Design review of a nanobody against the metal-binding domain protein of a P-type ATPase

The binder covers a mostly helical, largely nonpolar surface, bordered by a loop bearing histidine and cysteine and by a glutamate on a nearby strand. This surface belongs to a heavy metal translocating P-type ATPase metal-binding domain-containing protein from Undibacterium, and the sequence used may be just one domain of it.

Target sequence: MHGFLITMISALSYLISRLPLPSAEKKSVVCFHCGERSRPSQTLYIQFNHAQQAVCCHGCLAILQAVEKNQMTADYLRARDELNPS

Starting nanobody (VHH): QVQLVESGGGLVQPGGSLRLSCAASGFTISRVTMAWFRQAPGKEREGVSWLLPIGDATTYVDSVKDRFTISRHNANNTVYLQMNMLKPEDTAIYYCAAIRFPGDPGLPDKADYWGQGTQVTVSS

A model of the two together, with the target as the first chain:
């Protein structure tokens, strides 16, 4: 075994380990549709009701796209208030 | 007691059509997101189509757009999935699901109620 080769492999492993890992990232972004949290690197964004909104997954994205396509943003917001009164 | 009962599955040739039905009891389907999911052999259960409780807005995964149509008939509390231009890759167990609004529609563990499933097989 050449120590030179082991050293080069170790250096590469060290450099790879310094890259940002998704598993260390906190779920900090609140989904506009369902309220679940997602990691910033996995969060999706959509223009909804003239503003950018964050969503946690493609399912929630598809819902907001459908609401926009059918021009039902006011009905959507009213339904959210009815189902989650505060 | 809440129940979802699917029917209409079967064996069909490529290019054929099937209409799935999901009869709901114990709740009103117009107040929740109704959805169809499917699970192919060896794969995870995935969402296919959704019908929102607002204005009959619908959405679909790209692989079934323009081939599948979700609809409902409120008088009999039933949701349908019309499947046209069927392909072998559409072969799966199809499940009806009810998801509280505004719940996450893409995660199977977020659905409140499930049917037992109906087999669709597309094969020559």
């Amino acid at each position: 075994m050449h120590g030179f080769l082991i050293t080069m492999i170790s250096a590469l492993s060290y450099l790879i380990s310094r890259l940002p890992l998704p598993s260390a990232e906190k779920k900090s972004v609140v989904c506009f549709h369902c309220g679940e949290r997602s990691r910033p690197s996995q969060t999706l964004y959509i223009q909804f009701n003239h503003a950018q909104q964050a969503v946690c997954c493609h399912g929630c994205l598809a819902i907001l796209q459908a609401v926009e396509k059918n021009q039902m943003t006011a009905d959507y917001l009213r339904a959210r208030d009815e189902l989650n009164p505060s | 007691q809440v129940q979802l009962v699917e029917s209409g599955g079967g064996l069909v040739q490529p290019g054929g059509s099937l209409r799935l039905s999901c009869a709901a009891s114990g709740f009103t389907i117009s107040r929740v997101t109704m959805a169809w999911f499917r699970q192919a052999p060896g794969k995870e259960r995935e969402g296919v189509s959704w019908l929102l409780p607002i204005g009959d807005a619908t959405t679909y995964v790209d692989s079934v757009k323009d081939r599948f149509t979700i609809s409902r008939h409120n008088a009999n509390n039933t949701v349908y999935l019309q499947m046209n231009m069927l392909k072998p890759e559409d072969t799966a167990i199809y499940y009806c699901a009810a998801i509280r609004f505004p719940g996450d529609p893409g995660l199977p563990d977020k659905a409140d109620y499930w049917g037992q499933g109906t087999q669709v097989t597309v094969s020559s």

All structures here, and all judgments of whether a change strengthens, weakens or preserves binding, are computed rather than measured. Numbering runs sequentially along each chain and follows no antibody scheme.

At the start, the binder's CDR3 loop makes most of the contacts. Its Phe101 lies against target His33, Tyr76, Ala79, Arg80 and Leu83, its Pro105 against target Gly59, Cys60 and Ile63, and the residues between them meet target His33 and Cys34. Binder Lys110 forms a salt bridge with target Glu36. From CDR2, Leu52 rests on target Ile63 and Ile54 on target Tyr76. Each trial mutates the best design so far, called the template, and is compared with it.

Trial 1 changes phenylalanine 101 to valine. Computationally, this binder compares unfavorably with the template. The ring spans from target His33 to the helix bearing Tyr76 and Leu83, whereas the valine variant has no reliable placement. A short, branched side chain probably cannot fill that space.

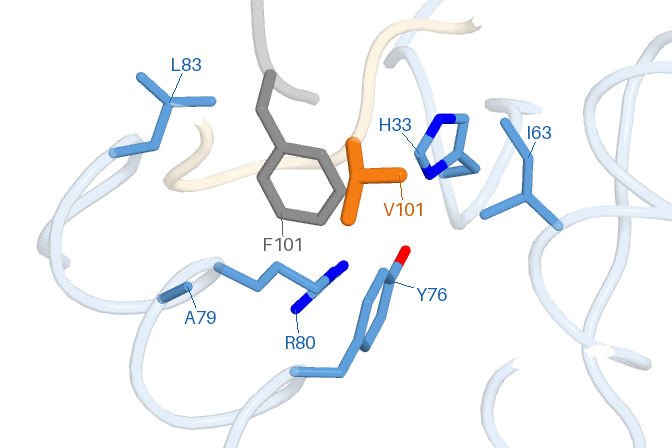
Phenylalanine 101 to valine, with the old side chain in gray, the new in orange, and target residues including His33, Tyr76 and Leu83 in blue. Dashes in these pictures mark polar contacts in a single prediction; the discussion ignores those that don't recur across predictions.

Trial 2 changes alanine 57 to isoleucine in CDR2, which is predicted to boost binding. Alanine only grazes target Asn70, while isoleucine settles against target Ala66, Val67, Asn70 and Met72. The gain likely comes from burying a mostly hydrophobic patch that a methyl group leaves uncovered. Ile57 joins the template.

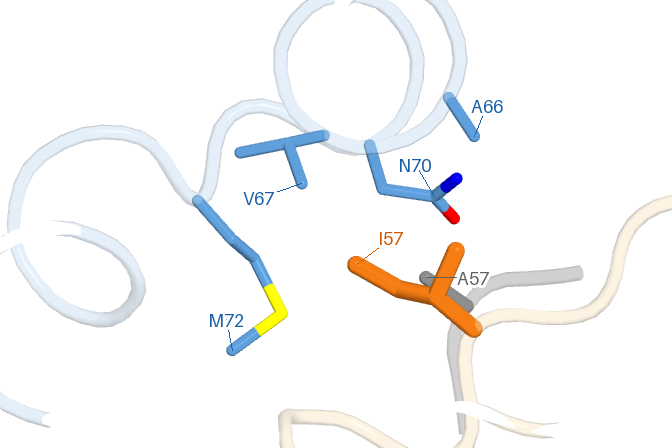
Alanine 57 to isoleucine beside target Ala66, Val67, Asn70 and Met72.

Trial 3 combines threonine 33 to valine, isoleucine 57 to valine, phenylalanine 101 to leucine and proline 105 to arginine. Modelled association is strongly disfavored relative to the template, and no dependable complex emerges. Binder Thr33, in CDR1, has no steady contact, but the other positions all cover nonpolar surface. A bulky charge near target Ile63 is a plausible problem, though no mutation is isolated.

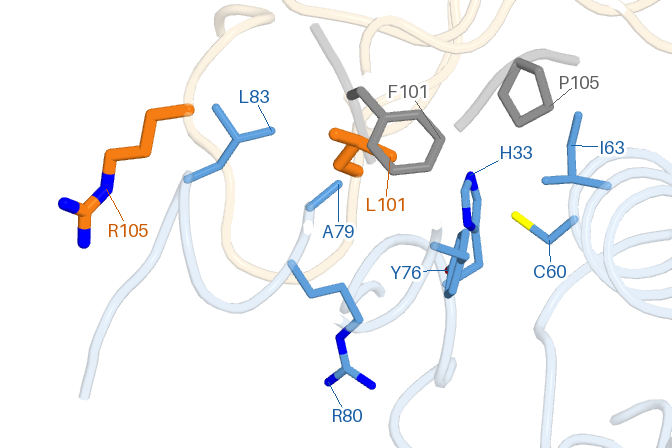
Phenylalanine 101 to leucine and proline 105 to arginine near target His33, Cys60, Ile63 and Tyr76.

Trial 4 changes proline 102 to glycine and aspartate 104 to asparagine. In the computation, this binder compares favorably with the template. Pro102 lies against target His33, Arg80 and Asn84, with a backbone hydrogen bond to His33; glycine only brushes His33, Cys34 and Asn84. Asn104 keeps the aspartate's contact with target Cys34 but not Cys60, and binder Phe101 leaves His33. These losses do not explain the gain, which may reflect a freer backbone or the removal of a charge. Both mutations are kept.

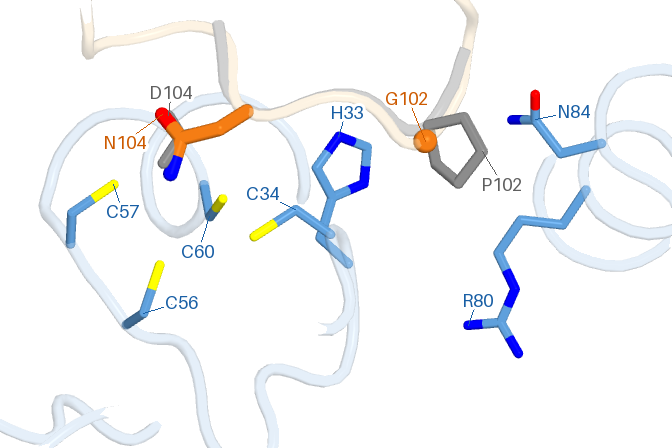
Proline 102 to glycine and aspartate 104 to asparagine near target His33, Cys34, Cys60 and Asn84.

Trial 5 changes glycine 106 to valine in CDR3, which is expected to strengthen binding. Glycine skims target Gly59, and valine lightly meets target Cys57 as well. Elsewhere, the backbone of binder Phe101 gains a hydrogen bond to target His33, while the Lys110 salt bridge disappears. With so little direct contact, valine may act by reshaping the loop. It is carried forward.

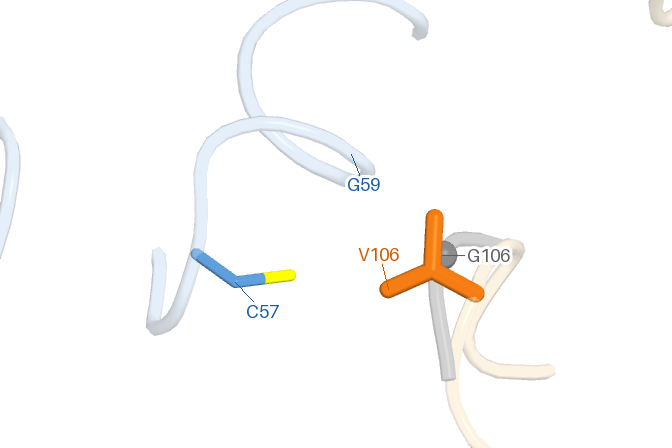
Glycine 106 to valine beside target Cys57 and Gly59.

Trial 6 combines isoleucine 57 to alanine, glycine 102 to proline, asparagine 104 to aspartate and proline 105 to threonine. Predicted association falls far below the template's, and the binder's position is uncertain. The set undoes the gains of trials 2 and 4 and also takes the proline away from target Gly59, Cys60 and Ile63, so the threonine's own share is unknown.

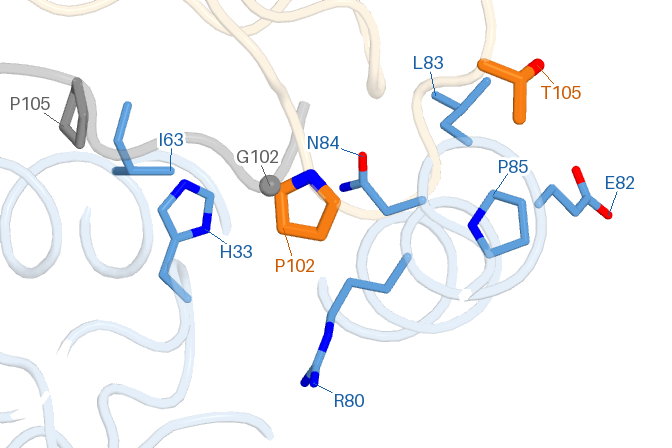
Glycine 102 to proline and proline 105 to threonine, laid onto the template's pose near target His33, Ile63, Arg80 and Asn84.

Trial 7 changes isoleucine 57 to phenylalanine and arginine 100 to serine. Computationally, this binder fares far worse than the template and cannot be placed reliably. The ring may be too bulky for the patch around target Val67, and serine is probably too short for the hydrogen bond that Arg100, in CDR3, makes to target Asn84. Either could be responsible.

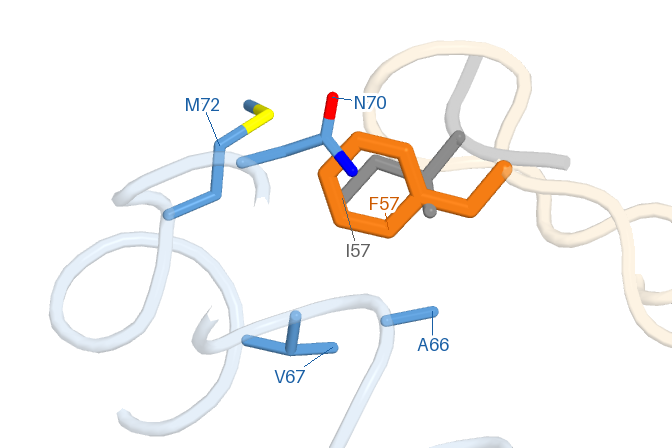
Isoleucine 57 to phenylalanine beside target Ala66, Val67, Asn70 and Met72.

Trial 8 changes phenylalanine 101 to leucine, which is predicted to reduce binding. Leucine keeps the backbone hydrogen bond to target His33 and still meets Tyr76, Ala79 and Leu83, but loses Arg80. Its hydrophobic character seems to suit the site, although in this template it covers less of the helix than the ring does.

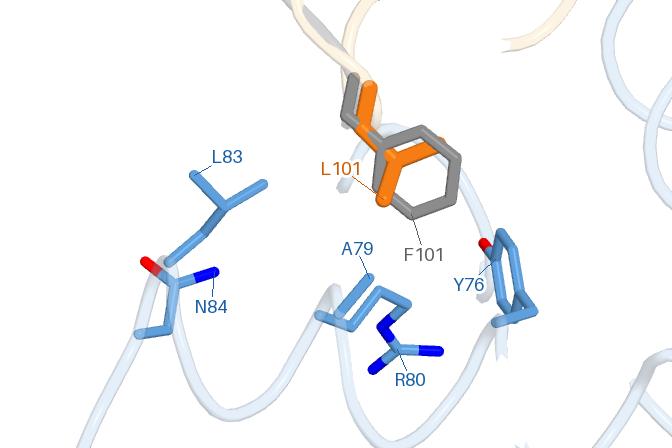
Phenylalanine 101 to leucine beside target Tyr76, Ala79, Arg80 and Leu83.

Trial 9 changes asparagine 104 to aspartate. Modelled association is disfavored relative to the template. Both side chains rest on target Cys34, and the variant even regains the salt bridge from binder Lys110 to target Glu36. Since the two residues are nearly identical in shape, the likely cost is a negative charge partly shielded from water near the target's cysteines.

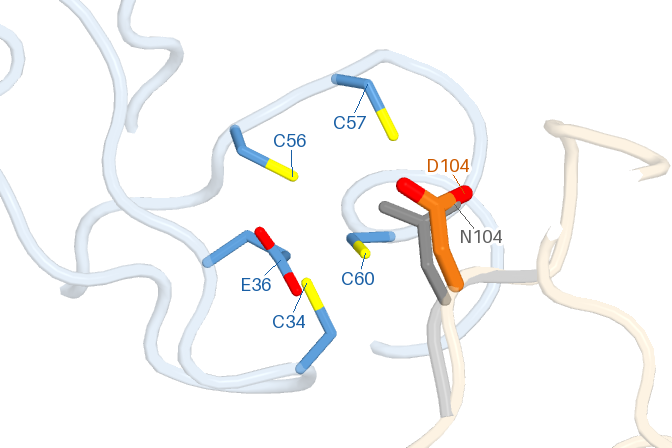
Asparagine 104 to aspartate near target Cys34, Glu36, Cys56, Cys57 and Cys60.

Trial 10 changes glycine 55 to tyrosine and proline 105 to glycine. The computed binding compares very unfavorably with the template's, with no trustworthy structure. Gly55, in CDR2, only just reaches target Met72, so tyrosine may crowd that edge. Glycine at 105 removes both the ring lying on target Ile63 and its restraint on the backbone. The effects cannot be separated.

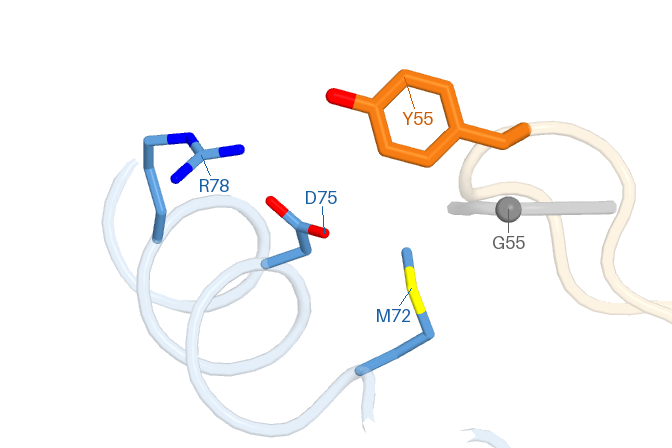
Glycine 55 to tyrosine near target Met72, Asp75 and Arg78.

Trial 11 changes proline 105 to lysine, which sharply reduces predicted binding. Proline fits against target Gly59, Cys60 and Ile63, while the lysine variant finds no well-defined position. This lone mutation suggests that the spot suits a compact, nonpolar residue, although it does not distinguish the loss of proline from the arrival of a long, charged chain.

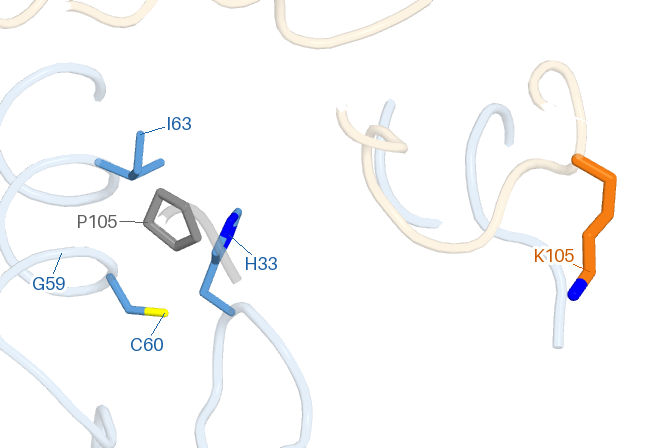
Proline 105 to lysine, laid onto the template's pose near target His33, Gly59, Cys60 and Ile63.

Trial 12 combines isoleucine 57 to serine, phenylalanine 101 to isoleucine, glycine 102 to proline and proline 105 to threonine. Association is expected to be much weaker than the template's, and the new contacts cannot be read with confidence. The binder's packing around target Val67, Tyr76 and Ile63 is altered all at once, so no single cause stands out.

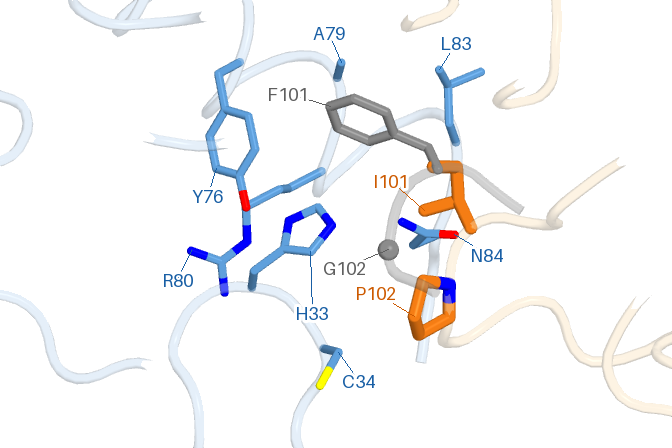
Phenylalanine 101 to isoleucine and glycine 102 to proline, laid onto the template's pose near target His33, Tyr76, Arg80 and Leu83.

Trial 13 changes isoleucine 54 to proline and glycine 102 to asparagine. Computationally, this binder falls behind the template. Position 54 trades target Tyr76 for Asp75, a poorer partner for a nonpolar side chain. Asn102 rests on target Leu83 in place of glycine's light contacts. Binder Phe101 loses its hydrogen bond to target His33, though the Lys110 salt bridge returns. Either mutation may have shifted the fit.

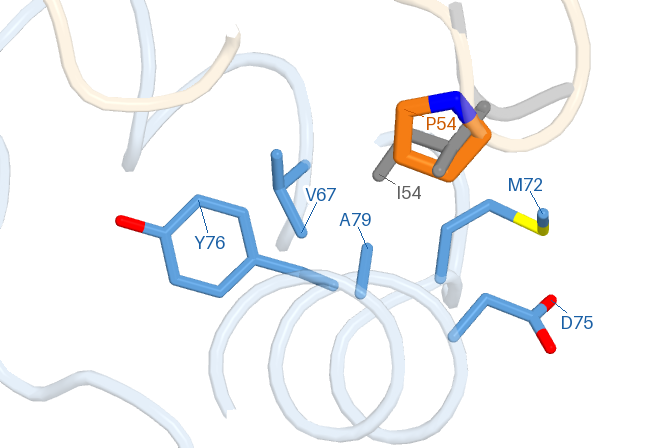
Isoleucine 54 to proline near target Met72, Asp75 and Tyr76.

Trial 14 changes phenylalanine 101 to glutamate, which is predicted to weaken binding greatly. Only the contact with target Leu83 survives; those with Tyr76, Ala79 and Arg80 go, as does the hydrogen bond to His33. A carboxylate is probably too costly to bury here, even with target Arg80 nearby. The Lys110 salt bridge reappears without making up the loss.

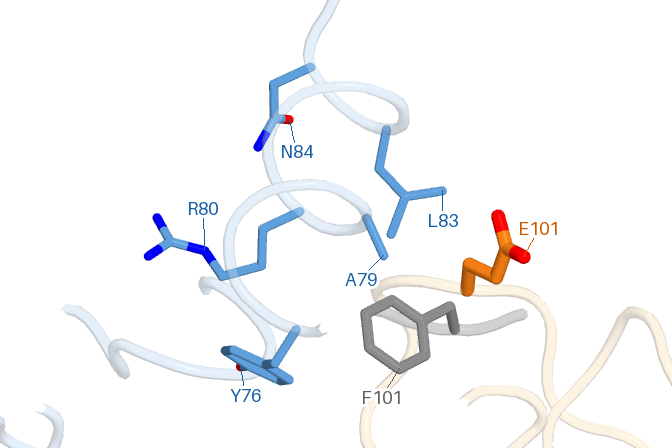
Phenylalanine 101 to glutamate beside target Tyr76, Ala79, Arg80 and Leu83.

Trial 15 combines valine 32 to tyrosine, phenylalanine 101 to leucine, glycine 103 to arginine and lysine 110 to arginine. Modelled association is favored over the template's. Where Lys110 has no steady contact, Arg110 lies against target Glu36 and forms a salt bridge with it. Leu101 keeps target Tyr76, Ala79 and Arg80, loses Leu83, and moves its backbone hydrogen bond from His33 to Asn84. Arg103 preserves glycine's backbone hydrogen bond to target His33, and position 32, in CDR1, has no steady contact before or after.

Arginine's broad, flat charged group is a plausible source of the gain at target Glu36, but this is not tested alone. Leucine by itself lowers predicted binding in trial 8, so its companions may offset it or change its fit. All four mutations enter the template.

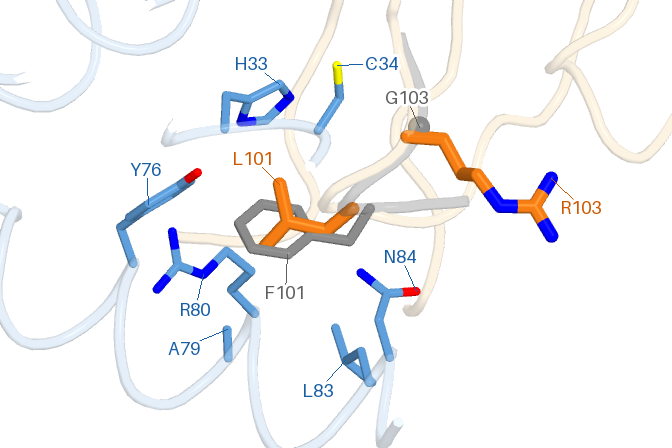
Phenylalanine 101 to leucine and glycine 103 to arginine near target His33, Tyr76, Arg80 and Asn84.

Trial 16 changes threonine 59 to tryptophan in CDR2. In the computation, this binder compares very poorly with the template. Threonine brushes target Ala62, Ile63 and Ala66, and tryptophan only Ala62. Binder Pro105 comes off target Gly59 and Cys60, and Asn104 slides from target Cys34 to Cys60. Binder Arg31 and Trp50 pick up target Leu83 and Ile63, respectively. The large indole appears to shift the binder at the expense of CDR3.

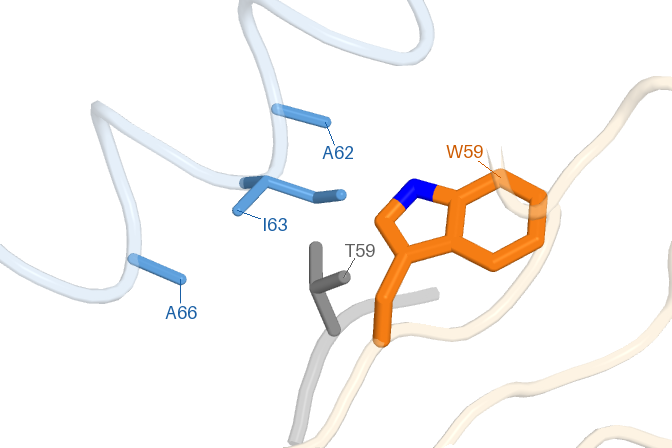
Threonine 59 to tryptophan beside target Ala62, Ile63 and Ala66.

Trial 17 combines leucine 52 to phenylalanine, glycine 55 to arginine, leucine 101 to phenylalanine and arginine 110 to serine. Together they greatly reduce predicted binding. Phe52 stays on target Ile63, Arg55 meets target Met72 and forms a salt bridge with Asp75, Phe101 recovers its starting contacts, and Val106 closes on target Gly59. However, Ser110 loses target Glu36, and Pro105 leaves target Cys60 and Ile63, perhaps displaced by the larger ring at 52. These losses seem to outweigh the additions, though no one mutation can be blamed.

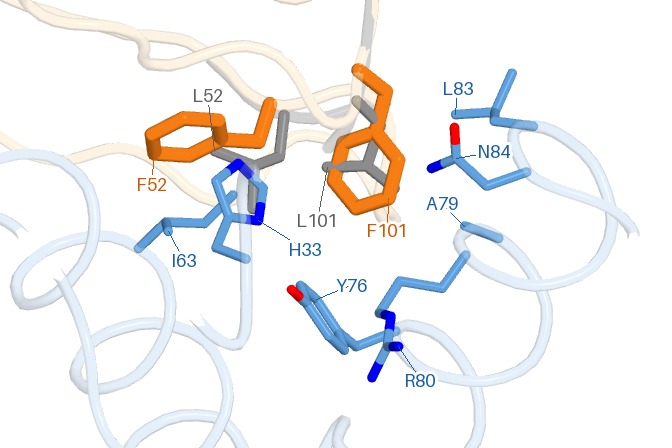
Leucine 101 to phenylalanine and leucine 52 to phenylalanine near target His33, Ile63, Tyr76 and Leu83.

Trial 18 combines isoleucine 54 to leucine, isoleucine 57 to alanine, leucine 101 to isoleucine and leucine 107 to phenylalanine. Computed association is strongly disfavored relative to the template, and the complex is unresolved. Alanine presumably uncovers the patch around target Val67, while the side chains at 54 and 101 change shape against target Tyr76. Leu107, in CDR3, only grazes target Glu36. Their individual shares are unknown.

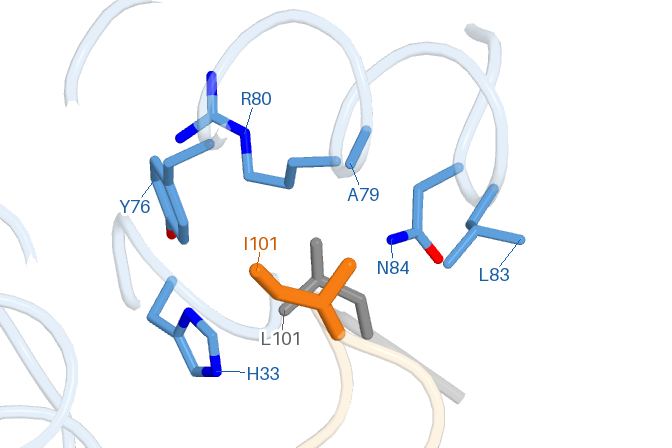
Leucine 101 to isoleucine near target Tyr76, Ala79, Arg80 and Asn84.

Trial 19 changes isoleucine 54 to methionine and isoleucine 57 to valine. Computationally, this binder performs comparably to the template. Met54 keeps target Tyr76 and adds Met72 and Asp75, while Val57 keeps target Ala66, Asn70 and Met72 but falls short of Val67. A gain and a loss may cancel, or both mutations may be neutral. The template is unchanged.

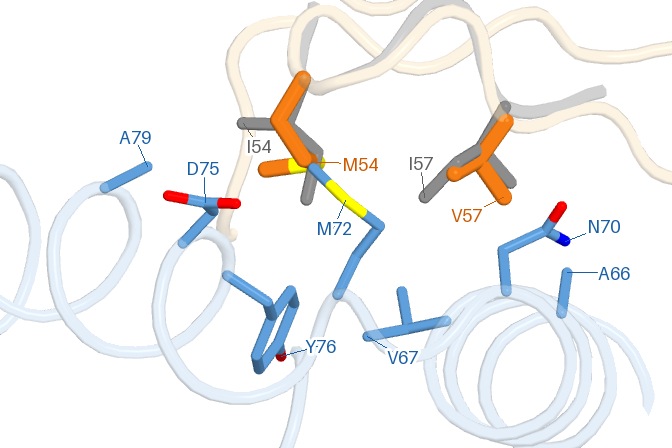
Isoleucine 54 to methionine and isoleucine 57 to valine near target Val67, Met72, Asp75 and Tyr76.

The best design overall comes from trial 15 and is predicted to bind far better than the start, with a confidently modelled interface. It carries the new residues Tyr32, Ile57, Leu101, Gly102, Arg103, Asn104, Val106 and Arg110.

Final nanobody: QVQLVESGGGLVQPGGSLRLSCAASGFTISRYTMAWFRQAPGKEREGVSWLLPIGDITTYVDSVKDRFTISRHNANNTVYLQMNMLKPEDTAIYYCAAIRLGRNPVLPDRADYWGQGTQVTVSS

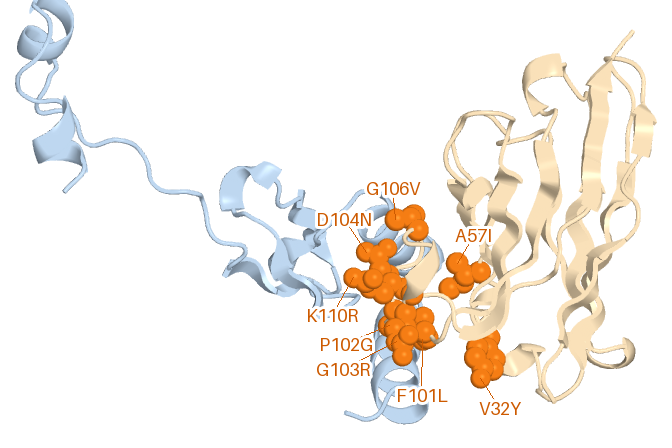
The whole final complex, with the target in pale blue, the binder in pale orange and the side chains that differ from the start as orange spheres.

The predictions favor a binder that covers this target's helices with nonpolar side chains of fitting size. Position 57 does well with isoleucine against target Ala66, Val67, Asn70 and Met72, and position 105 with proline against target Gly59, Cys60 and Ile63. Position 101 needs a sizeable hydrophobic residue on target Tyr76, Ala79 and Arg80: phenylalanine leads in a direct comparison, while leucine serves in the best combination. Binder Leu52 and Ile54 complete the cover over target Ile63 and Tyr76, and methionine 54 with valine 57 is tolerated as a pair.

At the edge of that surface, the predictions favor neutral asparagine at 104 beside target Cys34 and valine over glycine at 106. Glycine at 102 and arginine at 110, facing target Glu36, are supported only in combinations, as are Tyr32 and Arg103; position 103 meets target His33 through its backbone. The changes to avoid are valine or glutamate at 101, aspartate at 104, lysine at 105 and tryptophan at 59. Every variant that replaces Pro105 or pulls it from its contacts is predicted to bind far worse, and a new salt bridge should not be counted on to make up for lost nonpolar packing.